# Reading a nanobody's grip on RuvC, swap by swap

The target is the crossover junction endodeoxyribonuclease RuvC from bacteria.

Target sequence: MIILGIDPGSVITGYGVITKQGRHCKLIECGAIRTKSGQALPDRLKQIYDGLCQVIDTHKPEQVAIESMFAGRYPKAALTLGHARGVALLAVANRDLPVSEYAPREVKMAVVGVGAASKEQVQYMVRAILKLPRVPKPADAADAVAIALCHTQRTLGRI

Starting nanobody sequence: EVQLQASGGGLVQAGGSLRLSCAASGRISDDYNMAWFRQAPGKEREFVTAIIWSDGSTSYTDSVKGRFTISRDNAKNTVYLEMNSLKPEDTAVYYCATVENDYGVIIRTSVTYAYWGQGTQVTVSS

Backbone model:
Amino acid sequence: MIILGIDPGSVITGYGVITKQGRHCKLIECGAIRTKSGQALPDRLKQIYDGLCQVIDTHKPEQVAIESMFAGRYPKAALTLGHARGVALLAVANRDLPVSEYAPREVKMAVVGVGAASKEQVQYMVRAILKLPRVPKPADAADAVAIALCHTQRTLGRI
Amino acid sequence: EVQLQASGGGLVQAGGSLRLSCAASGRISDDYNMAWFRQAPGKEREFVTAIIWSDGSTSYTDSVKGRFTISRDNAKNTVYLEMNSLKPEDTAVYYCATVENDYGVIIRTSVTYAYWGQGTQVTVSS
């Protein structure tokens, strides 16, 4: 089972591709899709879309996990994130892939065991669970892998 | 910032050989992943091969296995691609690329690579 985790962002969108067989998870690849500072929003969104399409076409994931968003007290930041997230969902939908959404607290709980875990704790656990020699960089890539790991715990543990 | 300069391309007959070089300006540390990609006219850029700088681990796309060899020279901050038994289908612009992201797995997706050379043309005639 190949799972794609997506951590959307308008400047940096993280992705993580993992496999799960039984209780074993392995990292296939992770990284970040970076947009150029100062580019117009449509161009940045196209870069995110095209990059995620490349990831999907390269690794052929069977399921997708994406972080859900919360439009709290920062509506402009939430709107900007919503654009990036919408583009990510479109890339996935155009390939007819199933999508599951996870709140940040859910991801932290699944990977670290504490809903208020720090980013460093999440990154450490990603490395430990996948037995990597180093923590993936940038942090957005590690976050995307954590989203994929959360998905395996919530859905594929029953298979 | 890393700047990459690819060279060594040219015209060669099928069955021939070429050696590409990619020199990096600036420091390449153990945290880097170095790759070659290629793009044929009218086609998308595709992964050819990569090397993890720290341990020398390599990976190759299936169509070049046994014919192409990636190597490095740490002293010269240079990566080489030795191409043997060249075929017309190997005709493309070859790009070297790098990213600081060595977590023990080869990165095949071009979007992740941060620094790119300008490319060198390889043309294989039948």
């Amino acid at each position: 089972m190949i799972i794609l985790g997506i951590d959307p962002g308008s400047v940096i969108t993280g992705y993580g591709v993992i496999t799960k067989q039984g209780r074993h998870c392995k990292l296939i690849e992770c990284g970040a899709i970076r947009t150029k500072s100062g580019q117009a929003l449509p161009d940045r969104l196209k870069q995110i879309y095209d990059g995620l399409c490349q990831v999907i076409d390269t690794h052929k994931p069977e399921q997708v996990a994406i972080e859900s968003m919360f439009a709290g007290r920062y509506p402009k930041a939430a709107l900007t994130l919503g654009h990036a997230r919408g583009v990510a969902l479109l890339a996935v939908a155009n390939r007819d892939l199933p999508v599951s959404e996870y709140a940040p607290r859910e991801v932290k709980m699944a990977v670290v065991g504490v809903g208020a875990a720090s980013k460093e704790q999440v990154q450490y656990m990603v490395r430990a669970i996948l037995k990597l020699p180093r923590v993936p960089k940038p942090a957005d890539a590690a976050d995307a892998v954590a989203i994929a790991l959360c998905h395996t715990q919530r859905t594929l543990g029953r298979i | 910032e890393v700047q990459l300069q690819a060279s060594g391309g040219g015209l060669v007959q099928a069955g021939g050989s070429l050696r590409l070089s990619c020199a990096a300006s600036g420091r390449i540390s153990d945290d880097y992943n170095m790759a070659w990609f290629r793009q044929a006219p009218g086609k998308e850029r595709e992964f050819v091969t990569a090397i993890i700088w720290s341990d020398g681990s390599t990976s190759y796309t299936d169509s070049v296995k046994g014919r192409f060899t990636i190597s490095r020279d740490n002293a010269k901050n240079t990566v080489y691609l030795e191409m043997n038994s060249l075929k017309p289908e190997d005709t493309a612009v070859y790009y070297c690329a790098t990213v600081e992201n060595d977590y023990g797995v080869i990165i095949r997706t071009s979007v992740t690579y941060a620094y790119w050379g300008q490319g060198t043309q390889v043309t294989v005639s039948s």

Every structure and every verdict on binding below was computed from a modelled interface, and none was measured in a laboratory.

1. The first design carried G104Q + R108T, two swaps in the long CDR3 loop. It was predicted to bind the target far less tightly than the starting nanobody, so neither swap was kept. In the starting model, the binder's Gly104 made only marginal contact with the target's Pro133, while the backbone of Arg108 hydrogen-bonded to the target's Glu29. With both swaps in place, the modelling gave no trustworthy placement of the binder, so there were no new contacts to compare. Losing a positive charge beside acidic Glu29 may have hurt, but the two swaps came together and the blame can't be divided.

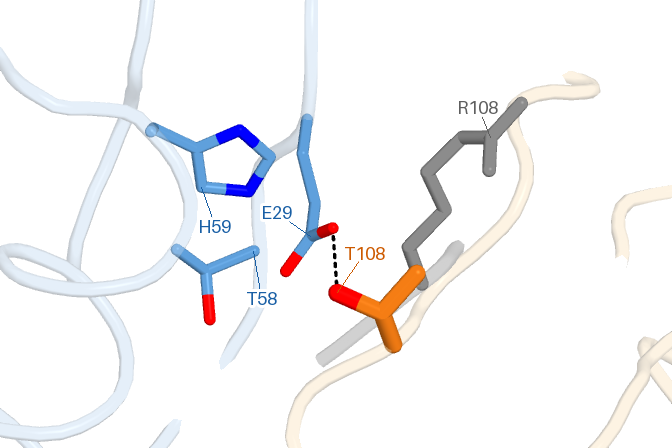
Close-up of R108T, with the old side chain in gray, the new one in orange, and the target's Glu29, Thr58 and His59 in blue. Throughout, dashed lines are the polar contacts of just the one model drawn; some don't hold up in repeat predictions, and the text doesn't count them.

2. Next came T112S, near the end of CDR3. This swap rendered the binder more potent at binding the target, according to the prediction, and the gain was a plain one. Ser112 became part of the working design. Threonine had hydrogen-bonded to the target's Tyr15, and serine, which keeps the hydroxyl and drops a methyl group, did the same. The new contacts appeared elsewhere: the binder's Asp31 formed a salt bridge with Lys137 of the target, and its Ser54 a hydrogen bond with Arg134. A slightly smaller side chain at 112 may have let the binder settle better, though the contacts don't prove it.

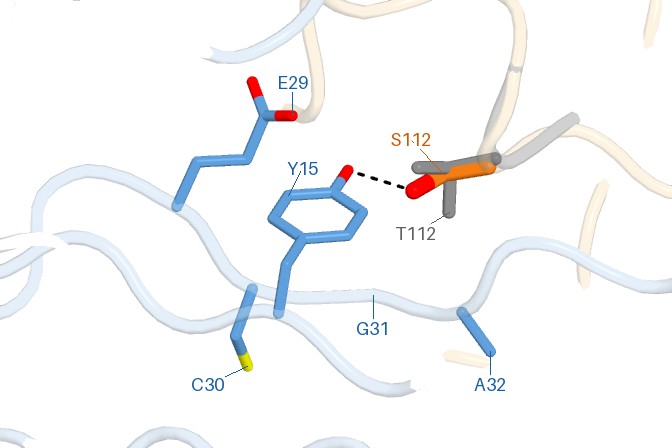
Close-up of T112S beside the target's Tyr15, Glu29 and Cys30.

3. The third design tested D102Y, also in CDR3. With it, predicted binding to the target dropped sharply, and Asp102 stayed. That aspartate had formed a salt bridge with the target's Arg134, and the tyrosine that replaced it found no steady partner on the target. Other contacts went too: the salt bridges from the binder's Asp31 and Glu100 to Lys137, and the hydrogen bond from Ser54 to Arg134. The likely reason is charge, since tyrosine is neutral and can't pair with a positive arginine as aspartate does.

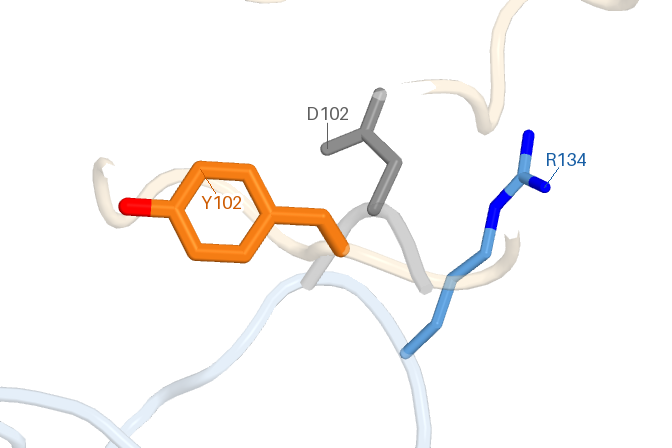
Close-up of D102Y facing the target's Arg134.

4. Consider Y103V + S110N, two more CDR3 swaps. Relative to the working design, the binder's expected affinity for the target was plainly raised, and both swaps were carried forward. Tyr103 had packed on the target's Leu27, Cys30 and Pro136 and hydrogen-bonded to the backbone of Cys30. Val103 gave up that bond and packed on Leu27, Leu132 and Pro136. At 110, asparagine kept both of serine's hydrogen bonds to Gln54, one from the backbone and one from the side chain. Meanwhile the binder's Asn101 gained a bond to the backbone of Cys30, and Ser54 lost its bond to Arg134. A compact, greasy valine suits a greasy patch, but this design alone can't say which swap helped.

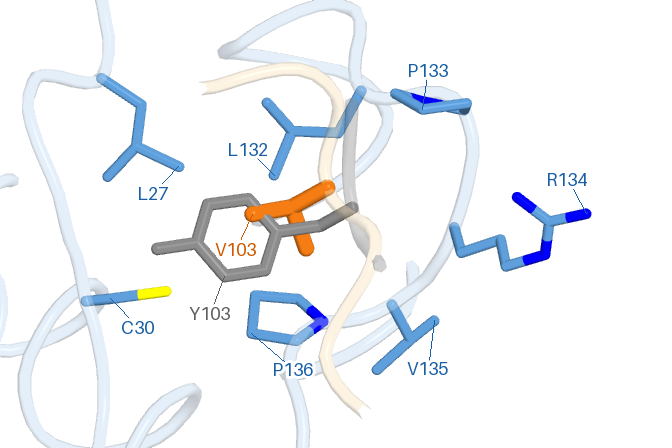
Close-up of Y103V among the target's Leu27, Cys30, Leu132 and Pro136.

5. The S54A form of the binder, changed in CDR2, was predicted to grip the target far less tightly, and Ser54 was retained. By this point Ser54 had only a slight contact with the target's Arg134, and alanine had no steady contact at all. Two CDR3 contacts also disappeared: the packing of Asn101 on Lys137 and the backbone hydrogen bond from Ser112 to Arg34. Alanine lacks serine's hydroxyl, so some polar contact may have been lost near Arg134. Still, so small a contact doesn't account for so large a fall.

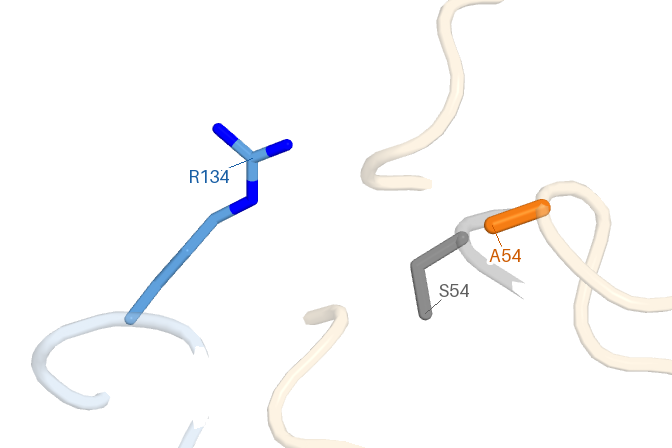
Close-up of S54A near the target's Arg134.

6. T109P was tried next, in the middle of CDR3. Its consequence for binding was a large predicted loss, and the working design went on without it. Thr109 was one of the busiest residues in the interface. Its backbone and its side chain each hydrogen-bonded to the target's Glu29, and it packed on Glu29, Gln54 and Val55. With proline there, the model offered no reliable pose, so the fate of those contacts is unknown. Proline has no hydroxyl and is unusually rigid, and either trait could plausibly spoil a position that relies on both side chain and backbone.

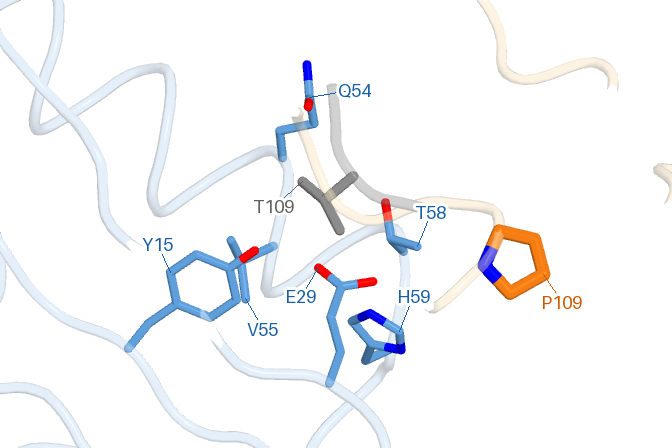
T109P laid onto the earlier design's pose, with the target's Glu29, Gln54 and Val55 nearby.

7. The seventh design returned to position 112 with S112L. It was modelled as much less potent at binding the target, and Ser112 was kept. The serine had hydrogen-bonded to Tyr15, packed against it, and bonded through its backbone to Arg34. Leucine packed on Tyr15, Glu29 and Gly31 but made neither hydrogen bond. Across the interface, the binder's Glu100 lost its contacts with Lys137, and Asn101 lost its bond to the backbone of Cys30. Leucine is bulkier than serine and has no polar group to offer Tyr15, which probably explains part of the loss.

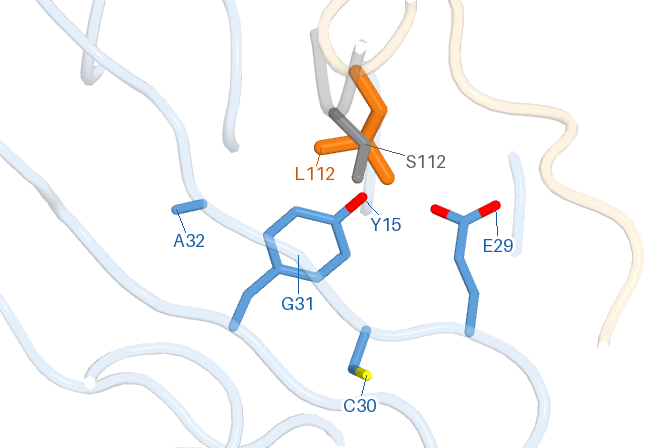
Close-up of S112L against the target's Tyr15, Glu29 and Gly31.

8. V103Y put the original tyrosine back at 103 while leaving Asn110 in place. Predicted binding to the target fell a long way, so valine stayed. On paper the tyrosine looked well connected: it packed on Leu27, Cys30, Leu132 and Pro136 of the target and regained the hydrogen bond to the backbone of Cys30. Yet Glu100 stopped packing on Lys137, and Ser112 lost its packing on Tyr15 and its backbone bond to Arg34. The larger ring may gain contacts locally at the expense of the rest of the loop. This design also isolates position 103, and it favors valine over tyrosine when asparagine is at 110.

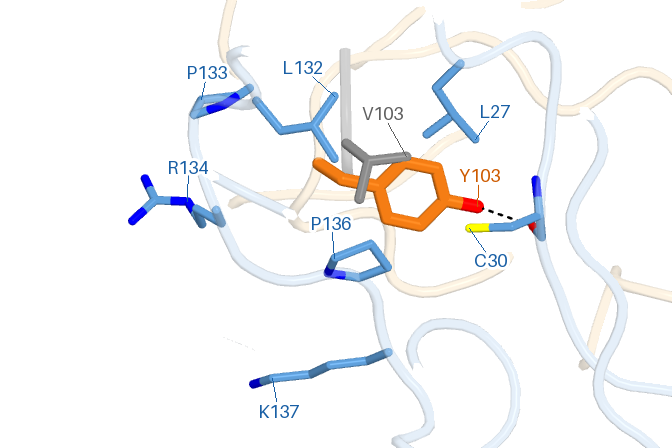
Close-up of V103Y with the target's Leu27, Cys30, Leu132 and Pro136.

9. Consider N110P, in CDR3. Relative to the working design, the computed affinity of this binder for the target was raised, again by a plain margin, and Pro110 was carried forward. Asn110 had made two hydrogen bonds to the target's Gln54, one through its backbone and one through its side chain. Proline made neither and simply packed on Gln54. Its rigidity may help hold the loop in a binding shape, but the contacts themselves don't explain why giving up two hydrogen bonds should pay.

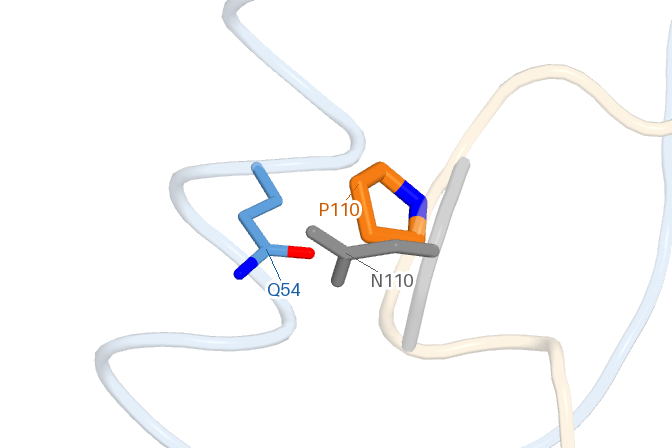
Close-up of N110P over the target's Gln54.

10. At position 112 again, the S112F form of the binder was expected to grip the target much less tightly, and the working design was unchanged. Ser112 had its hydrogen bond to Tyr15, its packing there, and its backbone bond to Arg34. For phenylalanine the model reached no pose worth trusting, so no replacement contacts can be described. Phenylalanine is large and lacks a hydroxyl, and it probably fails here for the same reasons leucine seemed to.

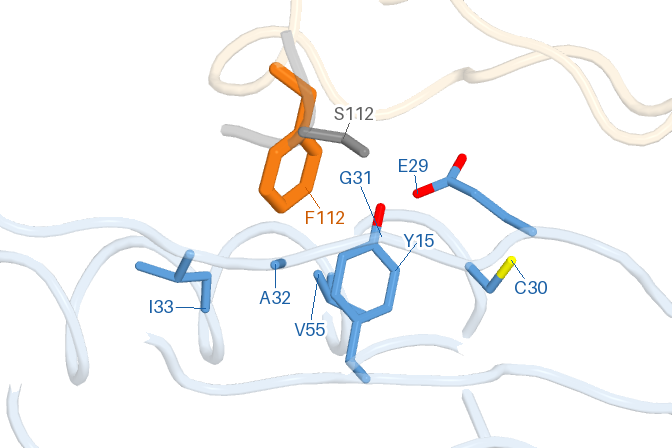
Close-up of S112F near the target's Tyr15, Glu29 and Gly31.

11. The eleventh design paired V99L + V105L, at two CDR3 positions. Its predicted binding to the target dropped heavily, and both valines stayed. Val99 had only grazed the target's Arg34, and leucine made no lasting contact there. At 105, leucine packed on Leu27 just as valine had. The losses lay elsewhere, in the packing of Pro110 on Gln54 and the backbone bond from Ser112 to Arg34. Leucine is a little larger than valine, and the extra bulk may have shifted the loop, but nothing shows which swap was responsible.

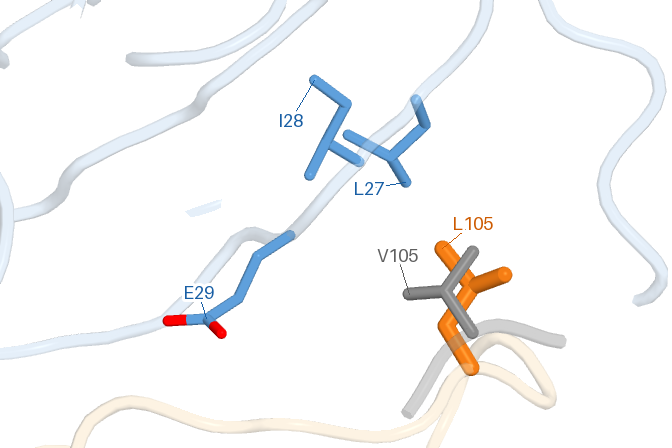
Close-up of V105L beside the target's Leu27, Ile28 and Glu29.

12. P110I + A114Y, both in CDR3, came next. Together they rendered the binder less potent at binding the target, by a plain predicted margin, and neither was kept. Ile110 packed on Gln54 as proline had. Tyr114 packed on the target's Arg34, which Ala114 had only brushed, but the backbone bond from Ser112 to Arg34 was lost. The bulky tyrosine may have taken up space that Ser112 needed, though the isoleucine can't be cleared.

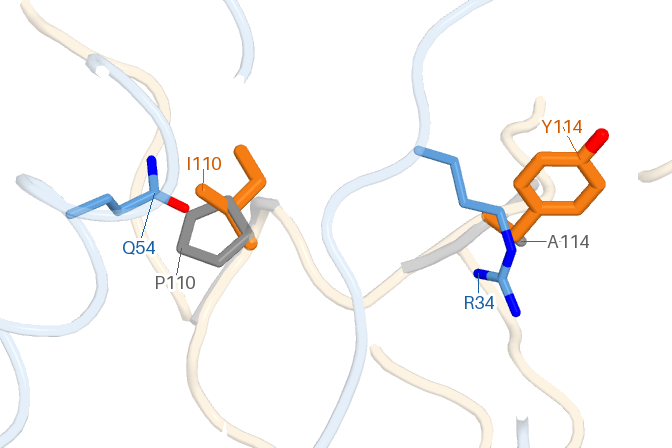
Close-up of P110I + A114Y with the target's Arg34 and Gln54.

13. The next swap, D30W, sits in CDR1. Its consequence for binding was next to nothing: the prediction held about level, and the working design kept Asp30. The aspartate had touched the target's Arg134 only lightly, and tryptophan had no steady contact with the target. With so little contact to lose, a change even this large seems to have mattered little.

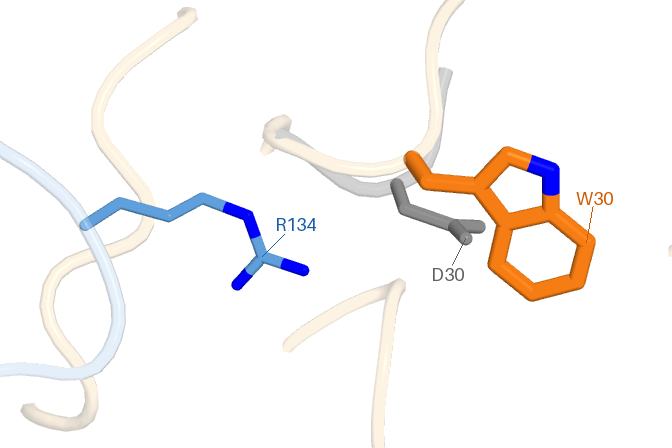
Close-up of D30W near the target's Arg134.

14. With E100W, in CDR3, predicted binding to the target dropped plainly, and Glu100 remained. Glutamate had both packed on Lys137 and formed a salt bridge with it. Tryptophan kept the packing but, being uncharged, could not keep the salt bridge. The binder's Asp31 lost its own salt bridge to Lys137, and Asn101 lost its hydrogen bonds to the backbones of Cys30 and Lys137. Asp102 did gain some packing on Arg134. Loss of negative charge beside a lysine is the likeliest cause.

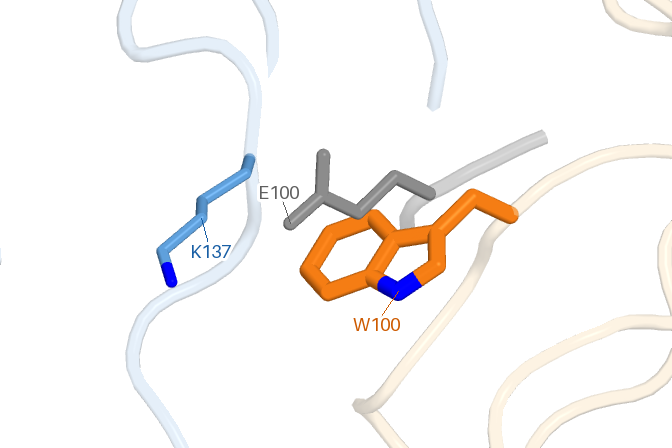
Close-up of E100W against the target's Lys137.

15. D30S revisited CDR1. The binder was modelled as gripping the target about as tightly as before, and the swap was not adopted. Serine touched Arg134 as faintly as aspartate had. Aspartate's charge appears to count for little at this spot, which fits the similar result with tryptophan.

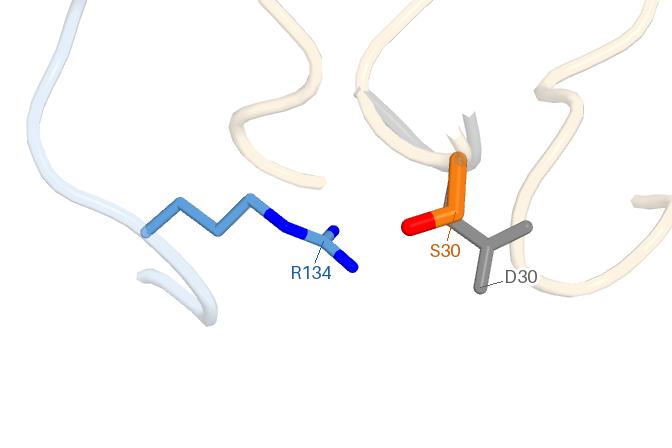
Close-up of D30S near the target's Arg134.

The best design overall was the one reached with N110P. It differs from the starting nanobody by Y103V + S110P + T112S, and its predicted binding is far better.

Final sequence: EVQLQASGGGLVQAGGSLRLSCAASGRISDDYNMAWFRQAPGKEREFVTAIIWSDGSTSYTDSVKGRFTISRDNAKNTVYLEMNSLKPEDTAVYYCATVENDVGVIIRTPVSYAYWGQGTQVTVSS

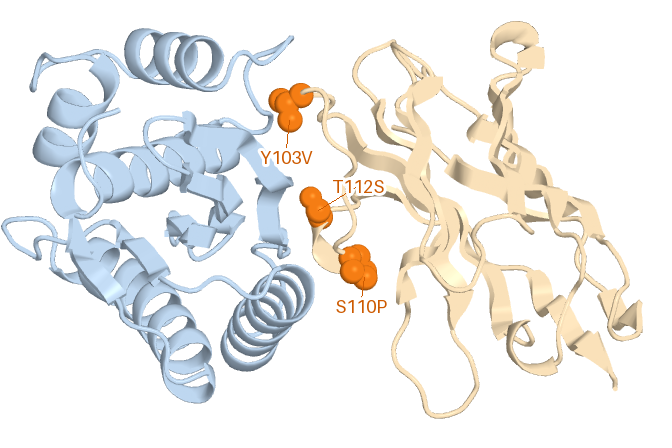
The whole final complex, with the target in pale blue, the binder in pale orange, and the side chains that differ from the start as orange spheres.

What does this target want from a binder? The predictions favor a CDR3 that does most of the work, with acidic side chains facing the target's positive pair, Arg134 and Lys137. Asp102 and Glu100 fill that role, and neutral aromatic replacements at either position were predicted to cost binding. Asp31 in CDR1 adds to the same cluster, although it was never varied. Position 30 next to it seems free to change.

Beside that cluster, position 103 wants a compact hydrophobic residue against Leu27, Leu132 and Pro136. Valine was favored over tyrosine even though tyrosine made more local contacts. Valine also looks sound at 105, though leucine was tried there only alongside a second swap.

Further along the loop, Thr109 should probably stay, given its bonds to Glu29 and the poor showing of proline. Proline was favored over asparagine one position later, at 110, so the same residue can help or harm depending on exactly where it falls. Position 112 wants something small with a hydroxyl to meet Tyr15: serine was favored over threonine, while leucine and phenylalanine both fared badly. Ser54 in CDR2 is also worth keeping, even if its contacts don't show why.

The things to avoid are removing negative charge near Arg134 and Lys137, putting bulky greasy groups at 112, and judging a swap only by the contacts it makes itself. Several of the losing designs kept or gained contacts at the changed position while losing them elsewhere in the interface.